# Reading a nanobody interface with an AsnC-type protein

The target is an HTH asnC-type domain-containing protein from Actinomycetes, possibly a single domain of it.

Target sequence: MENGRLANTELADLVGLSPSPCLRRVRQLESSGVITGYHAAADPTAIGRGFHVLLHVEMAAQDKGTIEAFEAAVTELDEVVHCLRLFGQPDYLLWVAVPDLQTYERFYMAELTGLPGVARTNSQFTMKTIKSTPGLPIPSP

Starting binder, a 113-residue nanobody: QVQLQESGGGLVQPGGSLRLSCAASGTTVEDYALGWYRQAPGKERELVASIKVTGKIYYAESVEGRFTISRDNVKNTLYLQMNSLKPEDTAMYYCRDNYHESWGQGTQVTVSS

Backbone model:
Amino acid sequence: MENGRLANTELADLVGLSPSPCLRRVRQLESSGVITGYHAAADPTAIGRGFHVLLHVEMAAQDKGTIEAFEAAVTELDEVVHCLRLFGQPDYLLWVAVPDLQTYERFYMAELTGLPGVARTNSQFTMKTIKSTPGLPIPSP
Amino acid sequence: QVQLQESGGGLVQPGGSLRLSCAASGTTVEDYALGWYRQAPGKERELVASIKVTGKIYYAESVEGRFTISRDNVKNTLYLQMNSLKPEDTAMYYCRDNYHESWGQGTQVTVSS
């Protein structure tokens, strides 16, 4: 995962070519700061994150202290991969990623129902993930 | 059918103490997350204290160090020990079961000199 690209010299040797202008262009992008790093992506199922639930949360109290306590508690939960505070309804949307439904039920009962200030939750189970983008896509010229 | 019945409220002088009780039926304090809320006249409801199924406890900053939440699994009762009471603690206090989305009727706490 950490090594997401082949060096141009290694590729050039494999195909019997000298290092190309492509290598110069990549190095130029790196030195200018356009390329800031490289990412690997993991199969969610392989890392035990293949079962996704969208949890809708309505709060029973809206005071600053309760909101801060809720948000702090949620950020401690590794199973919650995104948490958004929304205008309108619901008050929060949580994206929960766990291995399976039984794991979700245990996590829900142990951690989610007791989050500070929760009034109501609605779990929306996903059927299939169609598109997932771990980084920002580079716009086409 | 979940029923939550609060008791132990009353009139107390500043600096005094009260112990609130929430007797539960149709649910359990051991297996479900319960908590205490309060609402003063003209104010928004606020969370006072809660306890997760795991036993992890939250306190509102305004009551931390003065209030203690606890549960008795045998009596199926949630408690709130309130010490060093202030006039700002005057409110109707409610017990809530988060999973069943159920409220008690409330018990009034009044702190006045």
């Amino acid at each position: 995962m950490e090594n997401g690209r082949l060096a141009n010299t290694e590729l050039a040797d494999l195909v019997g070519l000298s290092p190309s202008p492509c290598l110069r262009r990549v190095r130029q992008l790196e030195s200018s700061g356009v390329i800031t790093g490289y990412h690997a992506a993991a199969d969610p199922t392989a890392i035990g994150r293949g079962f996704h639930v969208l949890l809708h949360v309505e709060m029973a109290a809206q005071d600053k202290g309760t909101i801060e306590a809720f948000e702090a508690a949620v950020t401690e939960l590794d199973e919650v991969v995104h948490c958004l505070r929304l205008f309108g309804q619901p008050d929060y949307l949580l994206w929960v990623a766990v291995p399976d439904l039984q794991t979700y039920e245990r996590f829900y009962m142990a951690e989610l129902t007791g989050l500070p200030g929760v009034a109501r939750t609605n779990s929306q189970f996903t059927m299939k993930t169609i598109k997932s983008t771990p980084g920002l896509p580079i716009p086409s010229p | 059918q979940v029923q939550l019945q609060e008791s132990g409220g009353g009139l107390v002088q500043p600096g005094g103490s009260l112990r609130l009780s929430c007797a539960a039926s149709g649910t359990t304090v051991e297996d479900y997350a319960l908590g205490w809320y309060r609402q003063a006249p003209g104010k928004e409801r606020e969370l006072v204290a809660s306890i997760k199924v795991t036993g992890k406890i939250y306190y509102a900053e305004s009551v931390e160090g003065r209030f203690t939440i606890s549960r008795d699994n045998v009596k199926n009762t949630l408690y709130l020990q309130m010490n060093s009471l202030k006039p700002e603690d005057t409110a109707m206090y409610y017990c809530r079961d988060n999973y069943h989305e159920s409220w008690g009727q409330g018990t009034q706490v009044t702190v006045s000199s």

Residues are numbered sequentially along each chain, not by an antibody scheme. All structures and outcomes here come from computation, and none has been measured in an experiment.

The site on the target includes helical residues around Thr66, Ala69 and Glu76, and another helical stretch from Tyr108 to Gly114. A loop through Pro116 leads to a strand carrying Ala119 and Arg120. The binder's CDR2 faces both helical patches, CDR1 touches target Met109, and CDR3 reaches from target Tyr108 to the strand. Framework residues cover target Ala60, Thr66 and Pro116.

Each step is made on the reference, the best design so far, and compared with it.

## CDR2 and the neighbouring loops

Problem 1. Is the binder with Thr54→Leu predicted to be better, worse or the same as the reference?

Solution. Far worse. Binder Thr54 rests against target Ala110, and with leucine no reliable complex emerges. A plausible inference is that there is little room for a longer side chain so close to the helix. Threonine stays.

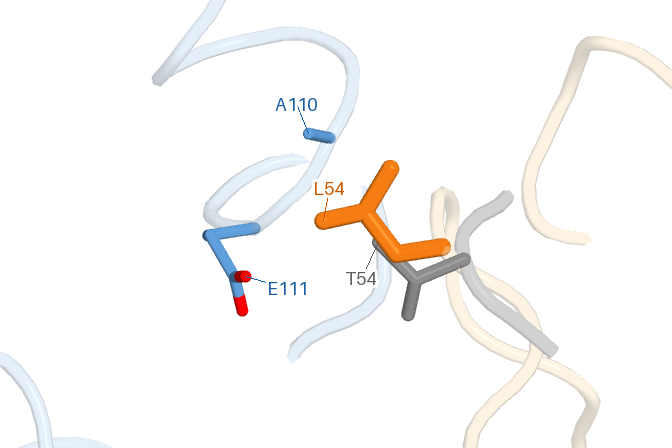
Thr54→Leu laid onto the reference pose near target Ala110 and Glu111, with the old side chain gray, the new one orange and target residues blue. Only one of the repeated predictions is pictured each time, with dashes for its possible hydrogen bonds; the text follows the consensus of the predictions, so the two can differ.

Problem 2. Should we expect Lys52→His to leave binding intact or change it?

Solution. Expect a change for the worse. Binder Lys52 forms a salt bridge with target Glu111 and lies against Gly114, while the histidine variant cannot be placed with confidence. Its shorter, stiffer and mostly neutral side chain may lack the reach, shape or charge this spot prefers. The reference stands.

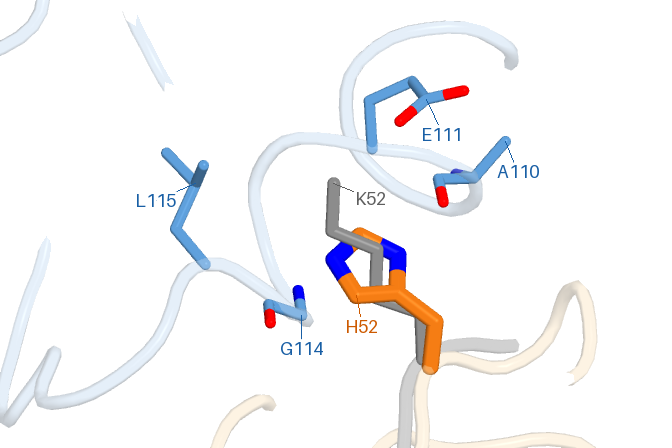
Lys52→His beside target Ala110, Glu111, Gly114 and Leu115.

Problem 3. Will the target be bound less tightly after Thr54→Tyr/Tyr99→Phe/Glu101→Arg?

Solution. Yes, far less tightly in the prediction, so the set is dropped. In the reference, binder Thr54 meets target Ala110, binder Tyr99 covers target Tyr108, Met109 and Thr113, and binder Glu101 pairs with target Arg120. The variant has no dependable pose. Bulk at 54 and a positive charge facing Arg120 are both suspects, but this step cannot separate them.

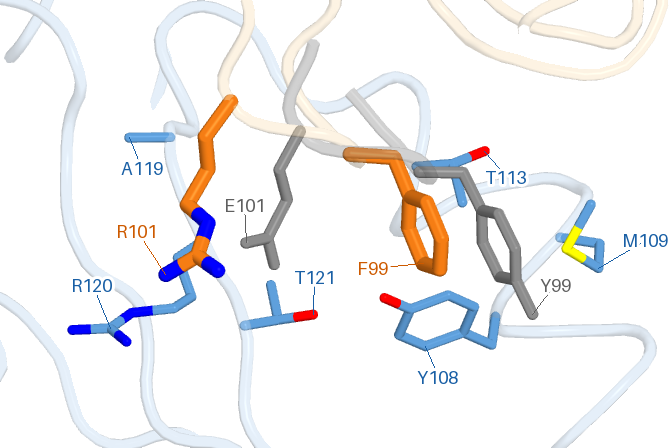
Tyr99→Phe/Glu101→Arg near target Tyr108, Met109, Thr113 and Arg120.

Problem 4. How does Ala33→Gly/Ser50→Ala/Lys56→Trp change predicted affinity?

Solution. It lowers it sharply, and none of the three is kept. Binder Ala33 and Ser50 only graze the target around Gly114, whereas binder Lys56 has a salt bridge to target Glu76. Tryptophan cannot supply that charge, and glycine may loosen CDR1. With the variant's placement uncertain, either explanation is tentative.

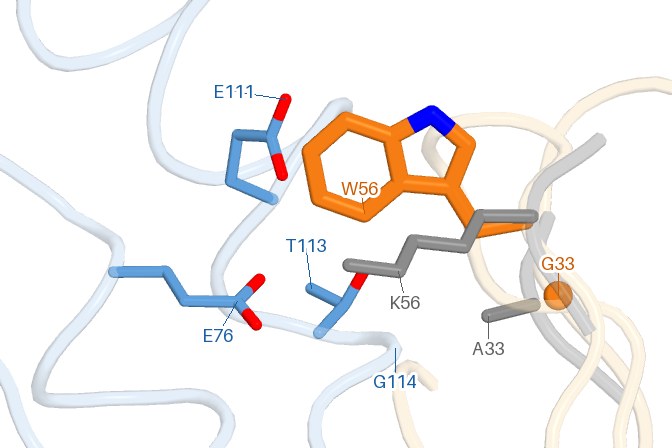
Ala33→Gly/Lys56→Trp laid onto the reference pose, with target Glu76, Glu111, Thr113 and Gly114.

Problem 5. Does modelled binding go down after Ser50→Ala/Tyr58→Leu/Arg96→Gln?

Solution. Yes, a long way. Binder Tyr58 lies on target Ala69 and Pro116, and binder Arg96 hydrogen-bonds to the backbone of target Val118 and Ala119. Leucine offers less surface than the ring, and glutamine less reach than arginine. Those losses may outweigh the change at the lightly engaged Ser50, though no convincing pose is available to check. The reference is unchanged.

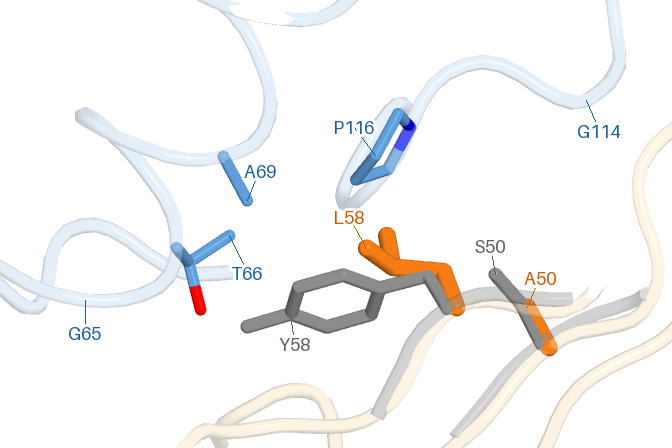
Ser50→Ala/Tyr58→Leu laid onto the reference pose, with target Thr66, Ala69, Gly114 and Pro116.

Problem 6. Is Lys52→Leu expected to enhance or reduce affinity?

Solution. It is expected to do neither, so lysine stays. Binder Leu52 gives up the salt bridge but lies against target Glu111 and Gly114. Elsewhere, binder Tyr58 trades target Ala69 for Ala73, and binder Glu61 comes near the like-charged target Glu68.

Charge at 52 therefore seems dispensable when an aliphatic chain covers the same surface. This suggests that histidine's trouble in step 2 lies more in its shape or polarity.

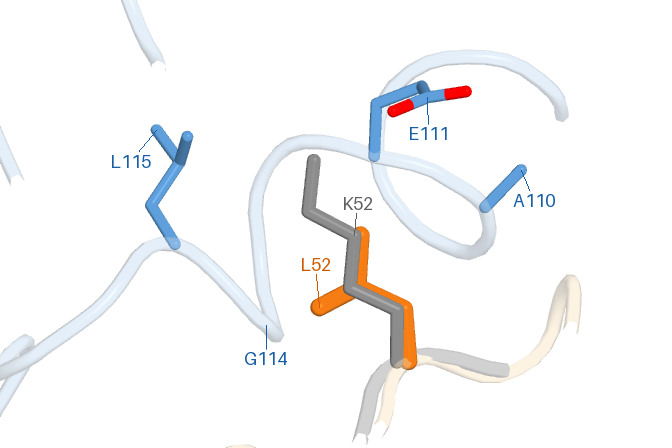
Lys52→Leu beside target Ala110, Glu111, Gly114 and Leu115.

## Around the target's Pro116 loop and strand

Problem 7. Is the Arg96→Met variant better, worse or the same for predicted binding?

Solution. Far worse, and arginine stays. Binder Arg96 leans on target Ala119 and hydrogen-bonds to the backbone there and at Val118. Methionine is also long and flexible, but its side chain donates no hydrogen bonds, and the variant finds no credible placement. Because this substitution comes alone, it points to arginine's polar tip as an anchor.

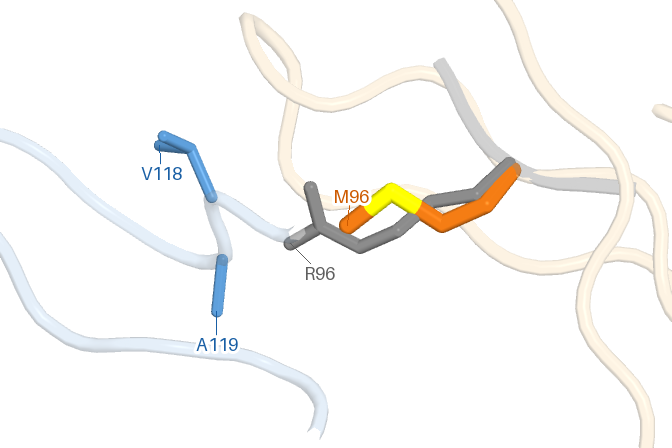
Arg96→Met laid onto the reference pose beside target Val118 and Ala119.

Problem 8. Should we expect Ala33→Thr/Thr54→Tyr/Arg96→Leu to preserve binding or alter it?

Solution. Expect it to become much worse. Leucine cannot make the bonds from binder Arg96 to the target backbone, tyrosine brings bulk toward target Ala110, and threonine enlarges a residue that only brushes target Thr113 and Gly114. The first two echo steps 7 and 1, but the new contacts are unresolved and blame cannot be divided. The set is discarded.

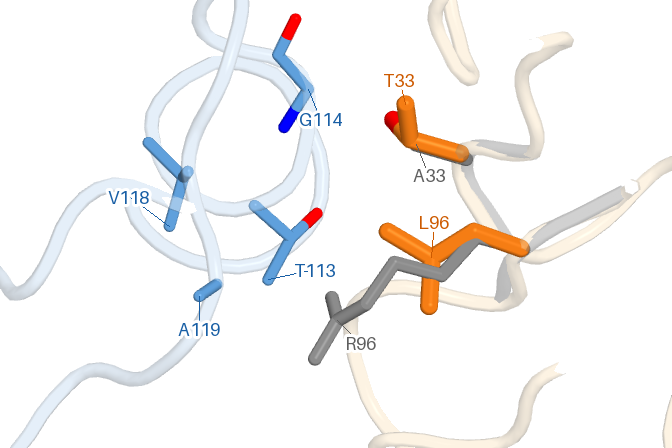
Ala33→Thr/Arg96→Leu laid onto the reference pose, with target Thr113, Gly114, Val118 and Ala119.

Problem 9. Will the target be held less tightly after Tyr58→Trp?

Solution. No, it is predicted to be held more tightly, and this variant becomes the reference. Binder Trp58 touches target Ala69 and Pro116, just as tyrosine does, so the partners alone do not explain the gain. The broader indole ring may cover these nonpolar residues more fully, and aromatic faces often sit well against proline.

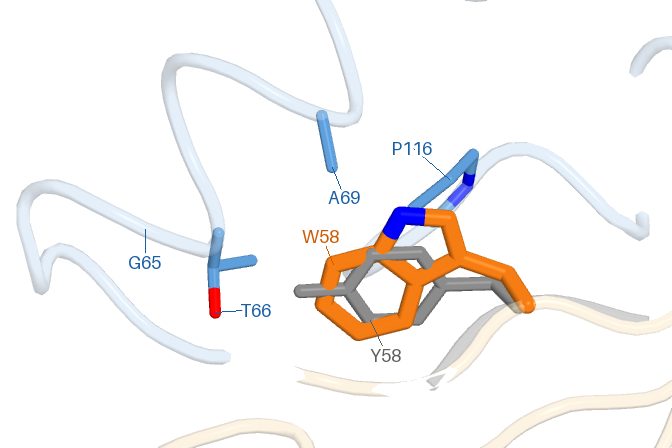
Tyr58→Trp beside target Gly65, Thr66, Ala69 and Pro116.

Problem 10. How does Lys52→Arg change computed affinity?

Solution. It probably leaves it unchanged. Binder Arg52 keeps both the salt bridge to target Glu111 and the contact with Gly114, as suits an exchange between long, positive side chains. Binder Lys56 also gains a salt bridge to Glu111, with no clear benefit. The reference keeps Lys52.

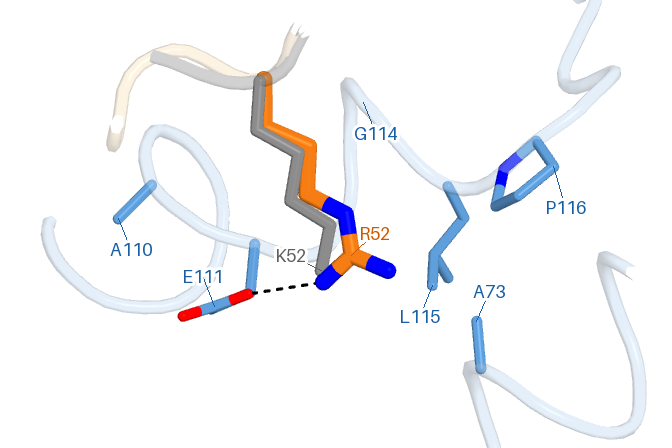
Lys52→Arg among target Ala73, Glu111, Gly114 and Pro116.

Problem 11. Does predicted binding fall after Thr54→Val/Arg96→Leu/Tyr99→Glu?

Solution. Yes, steeply, and the set is not kept. Binder Tyr99 now rests on target Tyr108 and Met109, a largely nonpolar patch that should suit glutamate poorly. Valine removes the hydroxyl beside target Ala110, and leucine again removes the group that bonds to target Val118 and Ala119. No trustworthy pose results. The loss of Arg96 could be enough, so we learn little about the other two.

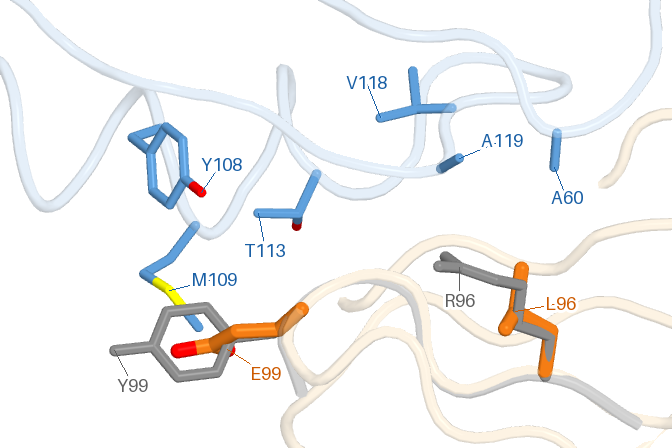
Arg96→Leu/Tyr99→Glu laid onto the reference pose, with target Tyr108, Met109, Val118 and Ala119.

Problem 12. Is Tyr32→Gly/Ala33→Gln/Arg96→Lys expected to enhance or reduce affinity?

Solution. It is expected to reduce it greatly, and the reference stands. Glycine removes the binder ring that touches target Met109, while glutamine adds bulk near target Thr113 and Gly114. Lysine keeps the charge at 96 but lacks arginine's flat array of hydrogen-bond donors. Charge alone may not satisfy the target backbone, although three substitutions and an uncertain pose leave that unproven.

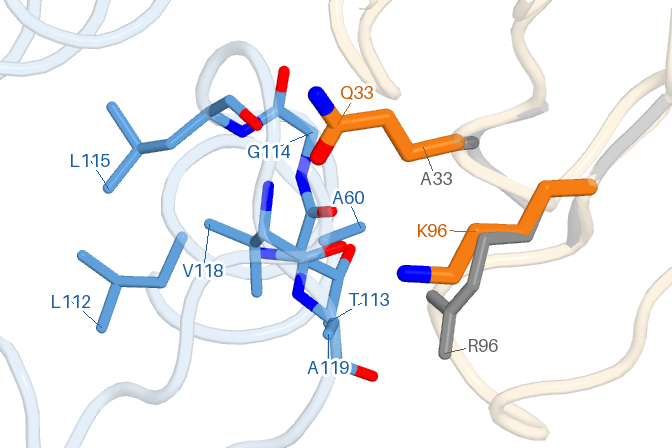
Ala33→Gln/Arg96→Lys laid onto the reference pose, with target Thr113, Gly114, Val118 and Ala119.

## Along the target helix from Tyr108 to Gly114

Problem 13. Is Lys52→Arg/Thr54→Ser/Tyr99→Phe predicted to bind better, worse or the same?

Solution. Better, and all three enter the reference. Binder Ser54 keeps the contact with target Ala110, adds a backbone-to-backbone hydrogen bond to it, and hydrogen-bonds to target Glu111. Binder Arg52 and Lys56 both lie against Glu111 and form salt bridges with it. Binder Val53 gains contact with Ala110, and Phe99 still covers target Tyr108 and Met109. In the framework, Tyr37 loses target Ala61 and Trp103 loses target Ala60.

The smaller serine may let CDR2 settle closer to the helix. Arg52 alone is neutral in step 10, but Ser54 and Phe99 are not tested singly, so the credit belongs to the combination.

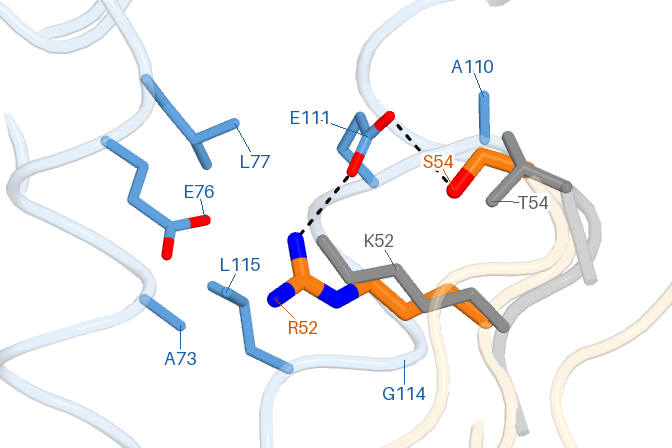
Lys52→Arg/Thr54→Ser near target Glu76, Ala110, Glu111 and Gly114.

Problem 14. Should we expect Arg52→Lys/Phe99→Tyr/Glu101→Lys to leave binding intact or change it?

Solution. Expect a large change for the worse, so the reference holds. Two substitutions restore residues that earlier designs accommodate against target Glu111 and Met109. The third replaces binder Glu101, the salt-bridge partner of target Arg120, with a positive charge. As in step 3, repulsion is a reasonable suspect, but the reversal is not isolated and the complex is too uncertain to inspect.

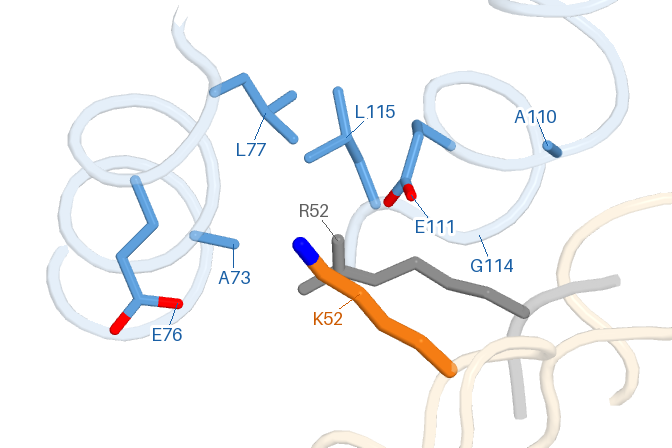
Arg52→Lys near target Glu76, Ala110, Glu111 and Gly114.

Problem 15. Will the target be bound less tightly after Tyr32→Trp?

Solution. Yes, less tightly according to the prediction. Binder Tyr32 rests on target Met109, whereas tryptophan makes no consistent target contact, and binder Phe99 loses target Tyr108. New contacts from binder Ala33, Tyr37 and Leu47 to target Thr113, Ala61 and Thr66, respectively, apparently do not compensate. The larger ring may fit poorly here and shift the binder. Tyrosine stays.

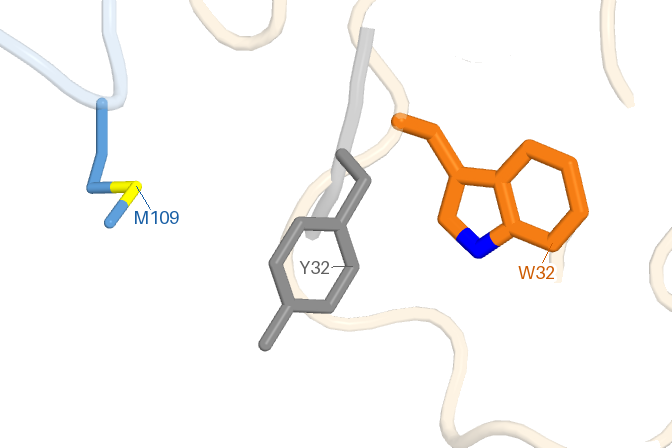
Tyr32→Trp beside target Met109.

Problem 16. How does Ser50→Tyr/Lys56→Phe/Arg96→Ile change modelled affinity?

Solution. It lowers it severely, and the set is dropped. Phenylalanine cannot keep the salt bridge from binder Lys56 to target Glu111, and isoleucine cannot replace the hydrogen bonds of binder Arg96. Tyrosine may crowd target Gly114 and Pro116, which binder Ser50 only skims. Without a reliable pose, any of these could contribute.

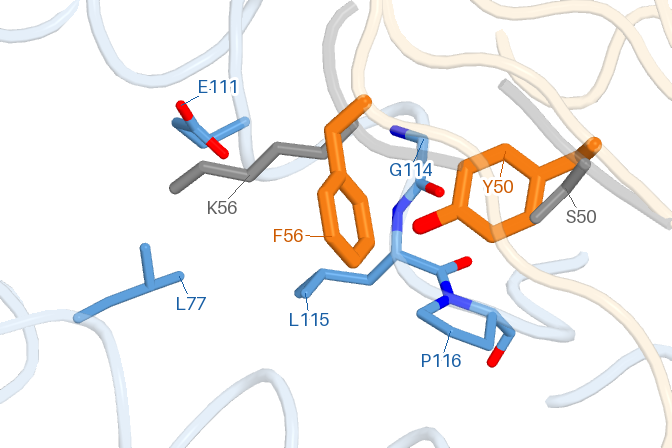
Ser50→Tyr/Lys56→Phe laid onto the reference pose, with target Leu77, Glu111, Gly114 and Pro116.

## The whole interface

The best design is that of step 13, carrying Lys52→Arg/Thr54→Ser/Tyr58→Trp/Tyr99→Phe. It is predicted to bind far better than the start, with moderate confidence in its modelled interface.

Final sequence: QVQLQESGGGLVQPGGSLRLSCAASGTTVEDYALGWYRQAPGKERELVASIRVSGKIWYAESVEGRFTISRDNVKNTLYLQMNSLKPEDTAMYYCRDNFHESWGQGTQVTVSS

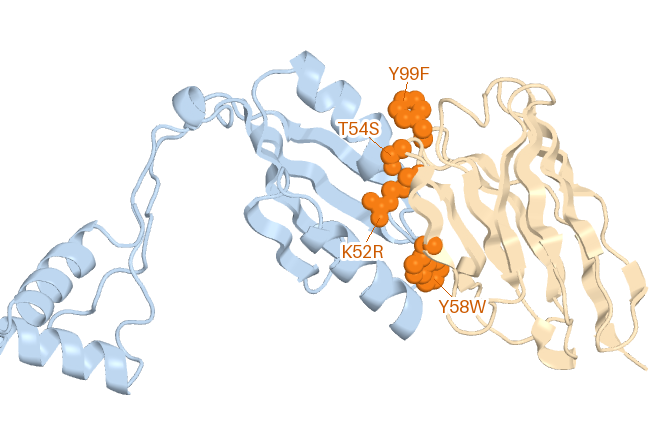
The final complex, with the target pale blue, the binder pale orange and the side chains that differ from the start as orange spheres.

The predictions favor a binder with Arg96 bonded to the backbone of target Val118 and Ala119, and a broad tryptophan ring at 58 over target Ala69 and Pro116. Beside target Ala110 and Glu111, they favor a small polar residue at 54, best seen as serine together with Arg52 and Phe99. Position 52 accepts lysine, arginine or leucine. Binder Tyr32 and an aromatic ring at 99 suit the patch around target Met109. Keeping binder Lys56 near target Glu111 and binder Glu101 opposite target Arg120 also looks favorable, though that evidence comes only from combined substitutions.

The predictions disfavor replacing Arg96, placing a bulky residue at 54, histidine at 52 or tryptophan at 32, and, less certainly, putting a positive charge at 101.